Client: The target is a bacterial ACT domain-containing protein: MKLKQISVFLENRPGVLAELTTLLGEGGVNIRALSIAESRDFGVVRMIVPDPASAAALLGEKGYSIQVVEVLAVEVADEPGGLAKALRALAEERLNVDYLYTFMNKLSENAVIVLRIDNLDFARSVLSKRGFRLLSQEDFSRL

The starting nanobody, numbered sequentially, is: EVQLVESGGGVVQPGGSLRLSCVASRIISSILAIAWYRQTPGNQRDWLATIDSSGRTMYADSVKGRFTVSRDNAKNTVYLQMNSLRPEDTALYYCRDIDGIYWGQGTLVTVSS

Predicted structure:
């Protein structure tokens, strides 16, 4: 199953992130990866969770503005140049990465790169043919 | 990535009104939120207003009560209605996917006698 990211739009006011994470914790939602893009006035929280449908339903019920989007997760060696190899492979095929964030895969000790990218199916094919391990939604459900 | 194109700029007199358009290259409902910014020469871009995917709006204090952001999903368009315009509203205006990284060319608004 393709990997889903939940994006949450937040006003930039005191305590708003604590409120969000408290709600998710009370709802039993484990956050596997998280990235925050913020400005002075608002923020976007991007997260990978084991069950995106349940998390999205919980957040929607509480009035959060959310989007569920497809993203690509790529395992790379946790060493100098590991990230660069994956990004070069995509660039050679003229694929643009909108944004990325990283975390450590506890099981493999490798870094995982979550990519928001146009033409996701082609990007998956490019990286797979170049020998990169791609993670699915099921991989994040087991963690 | 979503390409957004600004239009509707022009020359207006103080106290006048203008409506800007931001047209998306794909279905706007797939965009978490769209924000309007403006920039005067030599300055950084200032945030003005945001409309999210559920239709909730936010405004900078400097434009609250004068500017209204809205959207029309059928046309893949976000609007910025600007009323009671002042000379200090003269700027290049941009719309942007808040989850994206690129800026368009903008649309120029000039408020002068």
């Amino acid at each position: 199953m393709k990997l889903k990211q939940i994006s949450v739009f937040l006003e930039n006011r005191p305590g708003v992130l604590a409120e969000l994470t408290t709600l998710l914790g009370e709802g039993g939602v484990n956050i596997r990866a998280l990235s925050i893009a913020e400005s002075r006035d608002f923020g976007v929280v991007r997260m990978i969770v084991p069950d995106p449908a349940s998390a999205a339903a919980l957040l929607g019920e509480k009035g959060y503005s959310i989007q569920v989007v497809e993203v690509l997760a790529v395992e790379v060696a946790d060493e100098p140049g590991g990230l660069a190899k994956a990004l070069r492979a995509l660039a050679e095929e003229r694929l643009n990465v909108d944004y990325l964030y990283t975390f450590m895969n506890k099981l493999s000790e490798n870094a995982v790169i979550v990519l928001r990218i146009d033409n996701l199916d082609f990007a998956r094919s490019v990286l797979s043919k170049r020998g990169f391990r791609l993670l699915s939604q099921e991989d994040f459900s087991r963690l | 990535e979503v390409q957004l194109v600004e239009s509707g700029g022009g020359v207006v007199q103080p106290g006048g009104s203008l409506r800007l358009s931001c047209v998306a290259s794909r279905i706007i409902s797939s965009i978490l939120a769209i924000a309007w910014y403006r920039q005067t020469p030599g300055n950084q871009r200032d945030w003005l207003a945001t409309i999210d995917s559920s239709g909730r709006t936010m405004y900078a204090d400097s434009v609250k009560g004068r500017f209204t952001v809205s959207r029309d999903n059928a046309k893949n368009t976000v609007y910025l209605q600007m009323n009671s315009l002042r000379p200090e509203d003269t700027a290049l205006y941009y719309c942007r996917d808040i989850d994206g990284i690129y800026w368009g060319q903008g649309t120029l608004v000039t408020v002068s006698s």

Consultant: Every structure and effect on binding here is a model's prediction, with nothing measured.

Client: Is M58V a stronger or weaker binder than the starting design?

Consultant: Neither; predicted binding is equivalent. In CDR2, Met58 packs against the target's Phe9 and Glu11, which the shorter valine hardly reaches. The binder's Tyr102 gains a hydrogen bond to target Asp118, perhaps compensating. The starting design remains the parent.

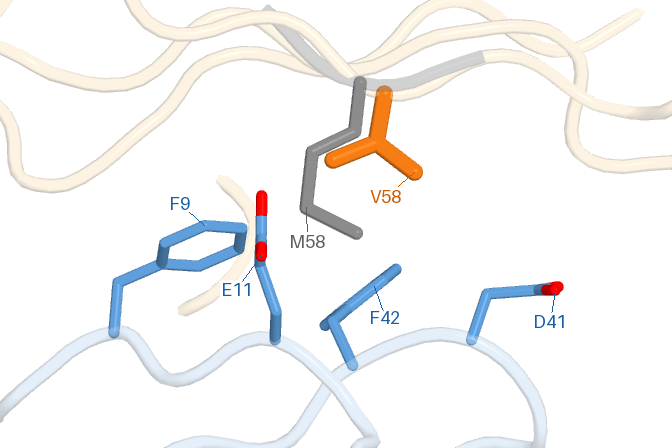
M58V near target Phe9 and Glu11, with the old side chain gray, the new one orange and target residues blue. In every panel, a dashed line is a polar contact in that particular model; the text counts only contacts that most of the models share.

Client: What is the net effect of D99N?

Consultant: A predicted gain in binding, making it the parent. In CDR3, Asp99 forms a salt bridge with target Arg46 and hydrogen-bonds to target Tyr99. Neutral asparagine instead hydrogen-bonds to target Arg46 and Gln67. An amide both donates and accepts hydrogen bonds, which may suit this spot better than a charge.

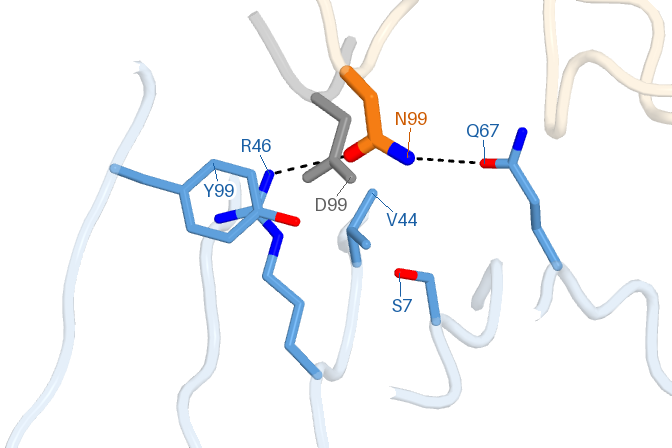
D99N among target Arg46, Gln67 and Tyr99.

Client: How does L32V+T50Y stack up against the parent?

Consultant: Far behind in predicted binding, so the parent stays. Leu32 in CDR1 nestles among target Ser7, Phe9, Val44 and Ser65 through Gln67, while Thr50 in CDR2 touches that same Phe9. The variant has no reliable pose, and either change could be responsible.

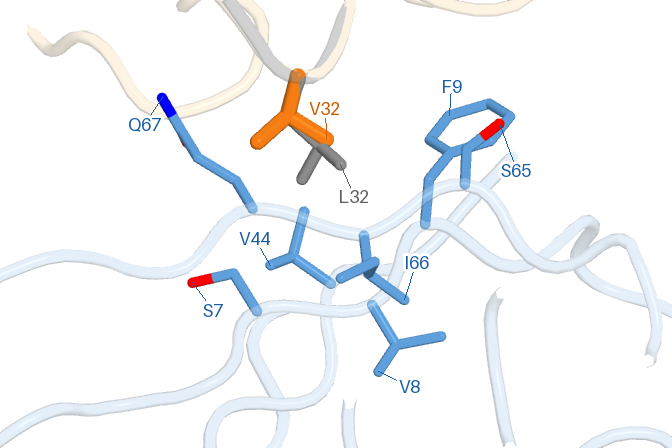
L32V overlaid on the parent's pose, near target Phe9, Val44 and Ile66.

Client: Is M58Y stronger or weaker?

Consultant: It is expected to bind equivalently, and is set aside. Tyrosine keeps methionine's packing on target Phe9 and Glu11 but loses Asp41. Binder Leu32 and Arg56 pick up contacts, yet the ring brings no overall advantage.

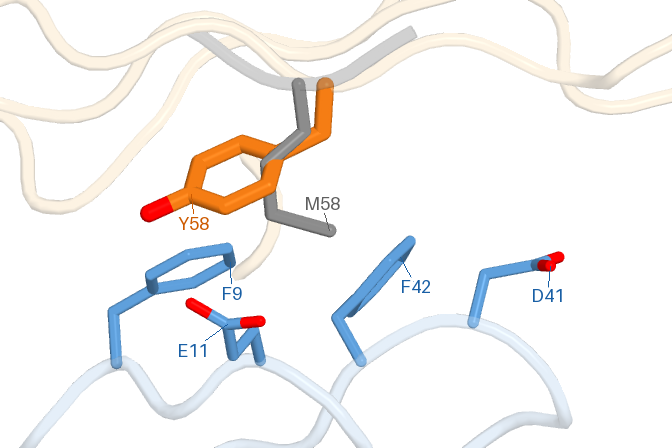
M58Y beside target Phe9, Glu11 and Asp41.

Client: What does A33R do to binding?

Consultant: It brings a large predicted loss and is dropped. Ala33 in CDR1 sits against target Phe9; with arginine, the model cannot place the binder with confidence. A long, charged side chain probably lacks room there.

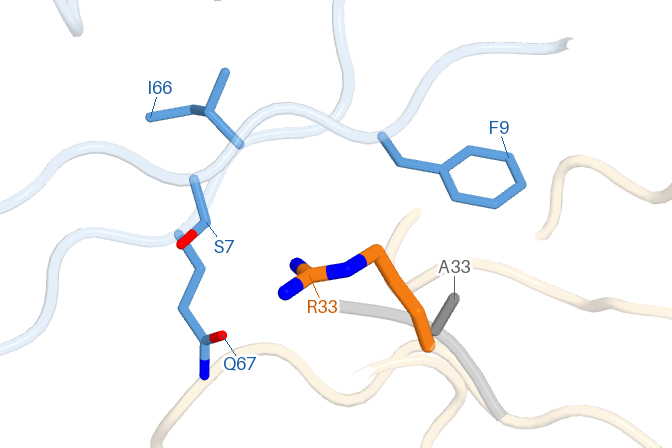
A33R overlaid on the parent's pose, near target Phe9 and Ile66.

Client: Where does S53L stand against the parent?

Consultant: Behind it on predicted binding, so the parent holds. Ser53 in CDR2 only grazes target Ser65 and Ile66, and the leucine variant has no dependable pose. A bulky hydrocarbon may suit this stretch of target strand poorly.

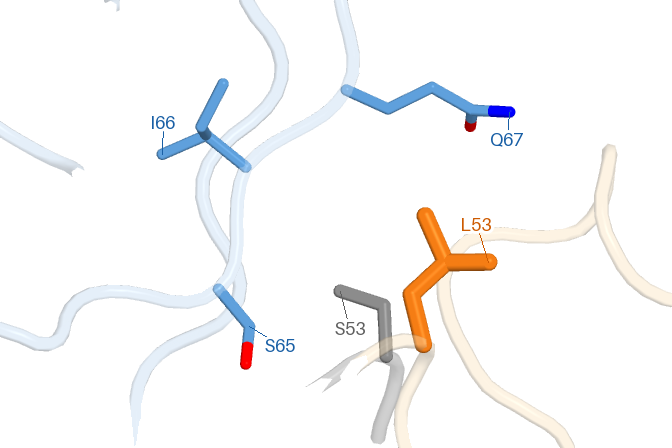
S53L near target Ser65, Ile66 and Gln67.

Client: Is S54N+N99Q a stronger binder or a weaker one?

Consultant: Stronger, the model predicts, and it becomes the parent. In CDR2, Asn54 keeps serine's hydrogen bond to target Ser65, packs against it and adds a bond to the target's Gly63 backbone. Gln99, like asparagine, bonds to target Arg46 and Gln67. The new contacts are at position 54, but the credit cannot be divided.

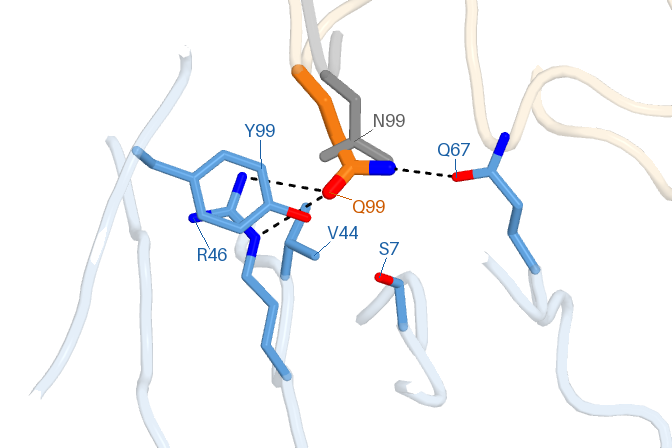
N99Q near target Arg46, Gln67 and Tyr99.

Client: What is the net effect of R56F?

Consultant: A loss in modelled binding, so Arg56 stays. This CDR2 arginine merely brushes target Phe9, Gly63 and Ser65. Phenylalanine packs against target Phe9 and Glu11, while binder Tyr102 loses a hydrogen bond to target Asn96. Extra packing need not help, though the contacts leave the cause unclear.

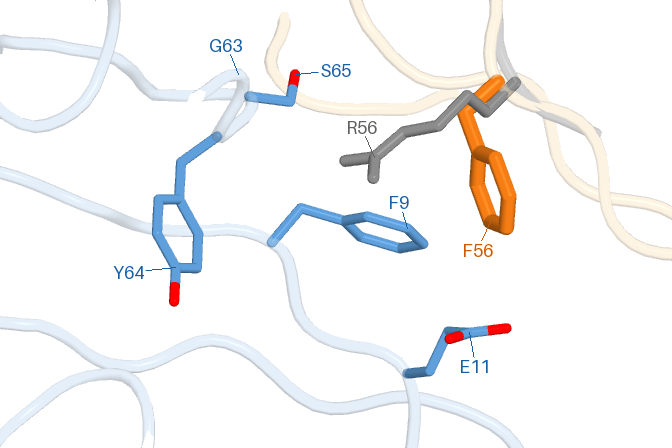
R56F near target Phe9, Glu11 and Ser65.

Client: How does M58L compare?

Consultant: It comes out ahead in predicted binding and is carried forward. In this parent, Met58 touches target Phe9, Asp41 and Phe42; leucine rests on Phe9 and Glu11. Tyrosine reached the same pair without benefit and valine fell short of it, so leucine's size and shape may simply fit better.

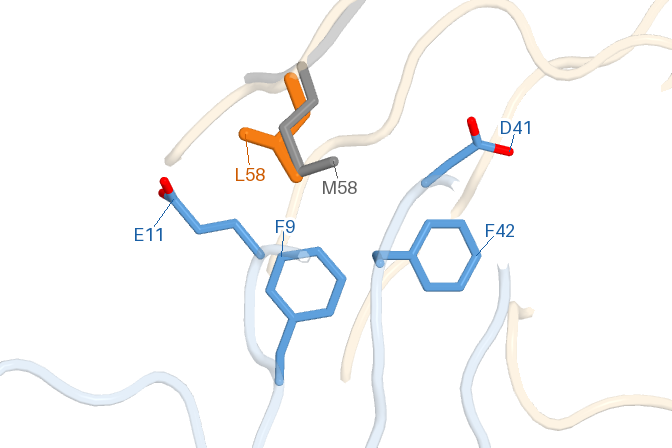
M58L among target Phe9, Glu11, Asp41 and Phe42.

Client: Is S53N stronger or weaker than that parent?

Consultant: A stronger binder in the prediction, and the new parent. Where serine makes only glancing contact, asparagine hydrogen-bonds to the backbone of target Ile66. Its amide plausibly supplies what serine is too short to offer and leucine's side chain cannot: a polar partner for the strand.

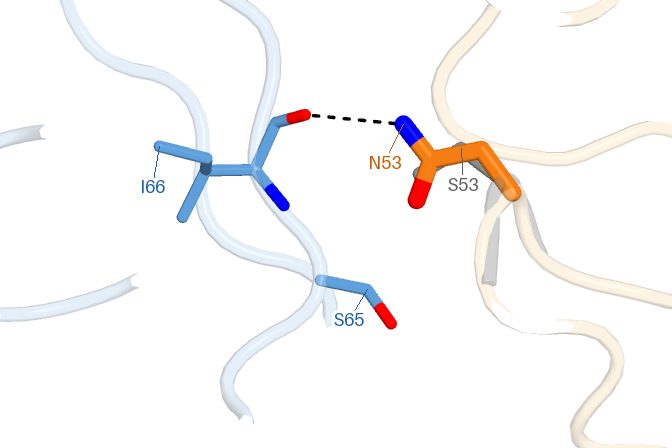
S53N beside target Ser65 and Ile66.

Client: What does I31L do overall?

Consultant: It has no net effect on predicted binding, and Ile31 stays. Either side chain at this CDR1 position just skims target Gln67, so the swap alters little.

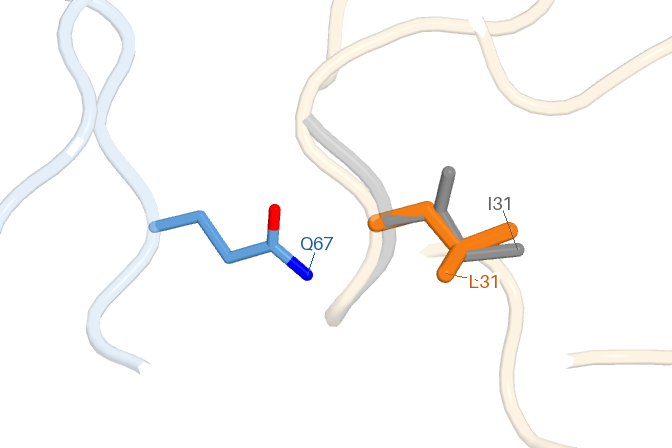
I31L near target Gln67.

Client: How does N54K stack up?

Consultant: Roughly level in computed binding, leaving the parent unchanged. Asn54 here hydrogen-bonds to target Ser65 and the Tyr64 backbone. Lysine trades those bonds for packing on target Gly63 and Ser65, so they appear replaceable.

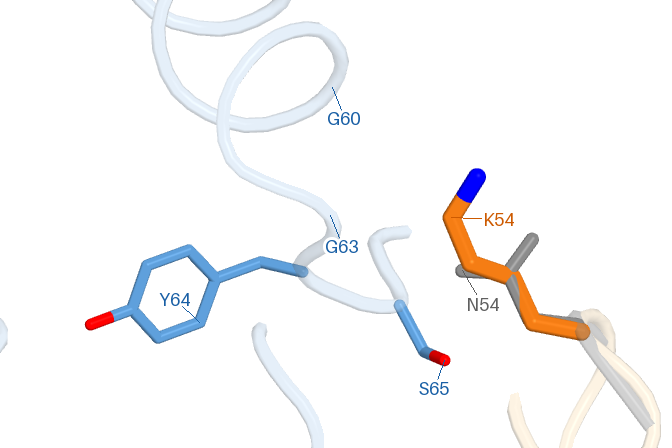
N54K near target Gly63, Tyr64 and Ser65.

Client: Does I101N give a stronger or weaker binder?

Consultant: A stronger one by prediction, and it takes over as parent. Ile101 in CDR3 packs against target Asp98, whereas asparagine makes no lasting contact. Elsewhere, binder Leu32 gains a backbone hydrogen bond to target Gln67, and binder Gln99 gains one to target Arg46, plus packing on Ser7. Three contacts go: binder Ile98 with target Phe9, binder Gln99 with target Gln67, and binder Tyr102 with target Asn96. The benefit seems indirect, perhaps from the loop resettling once a hydrophobic group leaves an acidic neighbor.

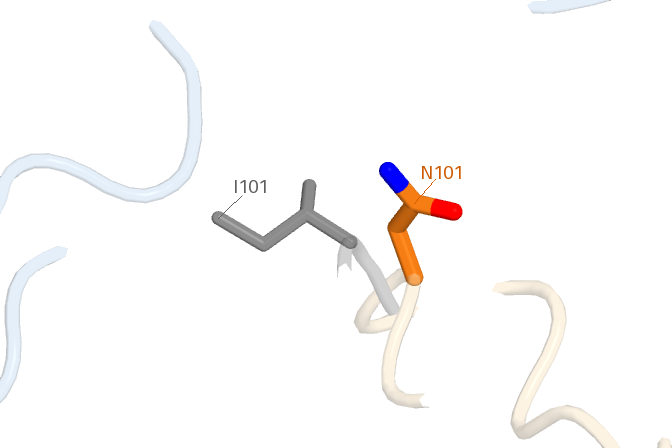
I101N, with the old binder overlaid on the new pose and no target residue close enough to draw.

Client: What is the net effect of T50Y alone?

Consultant: A large loss in predicted binding, so Thr50 stays. Tyrosine keeps threonine's contact with target Phe9 and adds Phe42. Despite some gains nearby, binder Leu58 loses target Phe9 and Glu11, and binder Leu32 loses its backbone bond to target Gln67. The ring probably crowds its neighbors out of place. This could account for the L32V+T50Y result, leaving valine's own effect unknown.

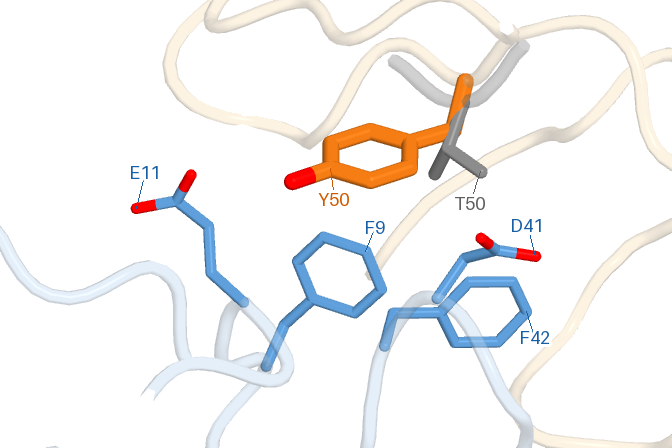
T50Y near target Phe9, Glu11 and Phe42.

Client: Where does Y102L stand?

Consultant: About even on predicted binding, and it is not kept. Tyr102 in CDR3 packs against and hydrogen-bonds to target Asp98. Leucine makes no consistent contact, and binder Gln99 slips off target Val69, so these interactions seem to contribute little.

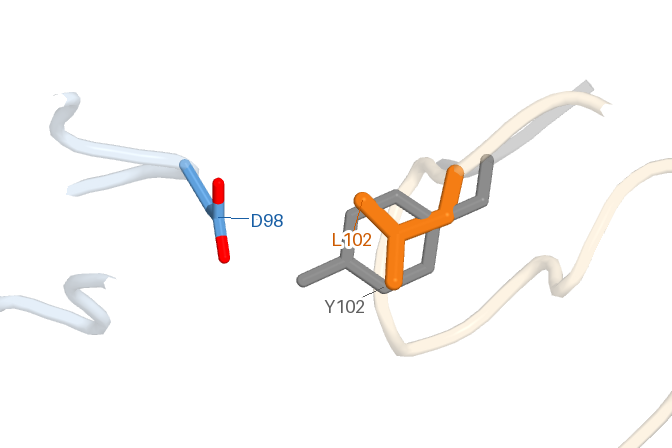
Y102L near target Asp98.

Client: Is S30G stronger or weaker?

Consultant: Neither; expected binding is equivalent, and the parent stands. Ser30 in CDR1 makes a backbone hydrogen bond to target Gln67, which glycine only brushes. That bond appears dispensable.

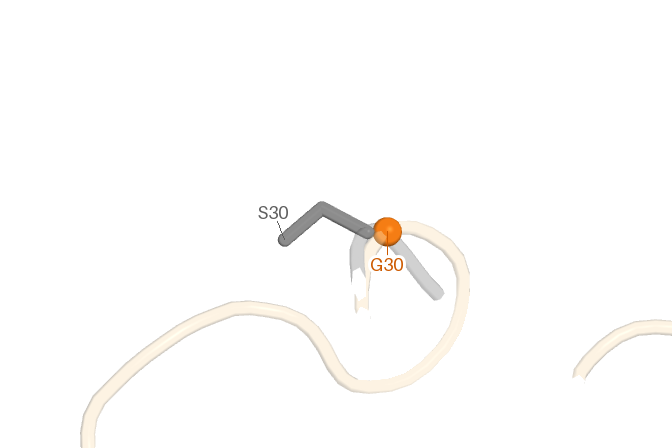
S30G, with no target residue close enough to draw.

Client: Which design is best overall?

Consultant: The parent carrying S53N+S54N+M58L+D99Q+I101N. It is predicted to bind far better than the starting design, with a confidently modelled interface. Its sequence is: EVQLVESGGGVVQPGGSLRLSCVASRIISSILAIAWYRQTPGNQRDWLATIDNNGRTLYADSVKGRFTVSRDNAKNTVYLQMNSLRPEDTALYYCRDIQGNYWGQGTLVTVSS

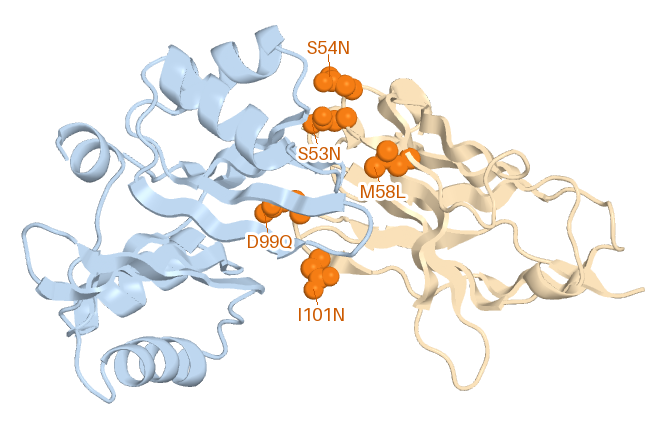
The final complex, target pale blue and binder pale orange, with side chains that differ from the start as orange spheres.

Client: What does this target want from a binder?

Consultant: The predictions favor compact packing around the target's Phe9, provided by binder Leu32, Ala33, Thr50, Asp52 and Leu58. Binder Trp47 and Ile98 cover the neighboring target Phe42. Binder positions 33 and 50 appear to need small side chains, and leucine does best among those tried at 58.

Around that core, they favor neutral amides: binder Asn53 for the target's Ile66 backbone, and binder Gln99 for target Ser7, Arg46 and Tyr99. Binder Asn54 bonds to the target's Tyr64 backbone and Ser65, though lysine serves about equally. Asparagine is also preferred over isoleucine at binder position 101, despite making no steady contact, while 30, 31 and 102 tolerate the changes tried.

The binder changes to avoid are arginine at 33, tyrosine at 50, leucine at 53 and phenylalanine at 56. Around target Phe9, more bulk or more contacts do not ensure better predicted binding.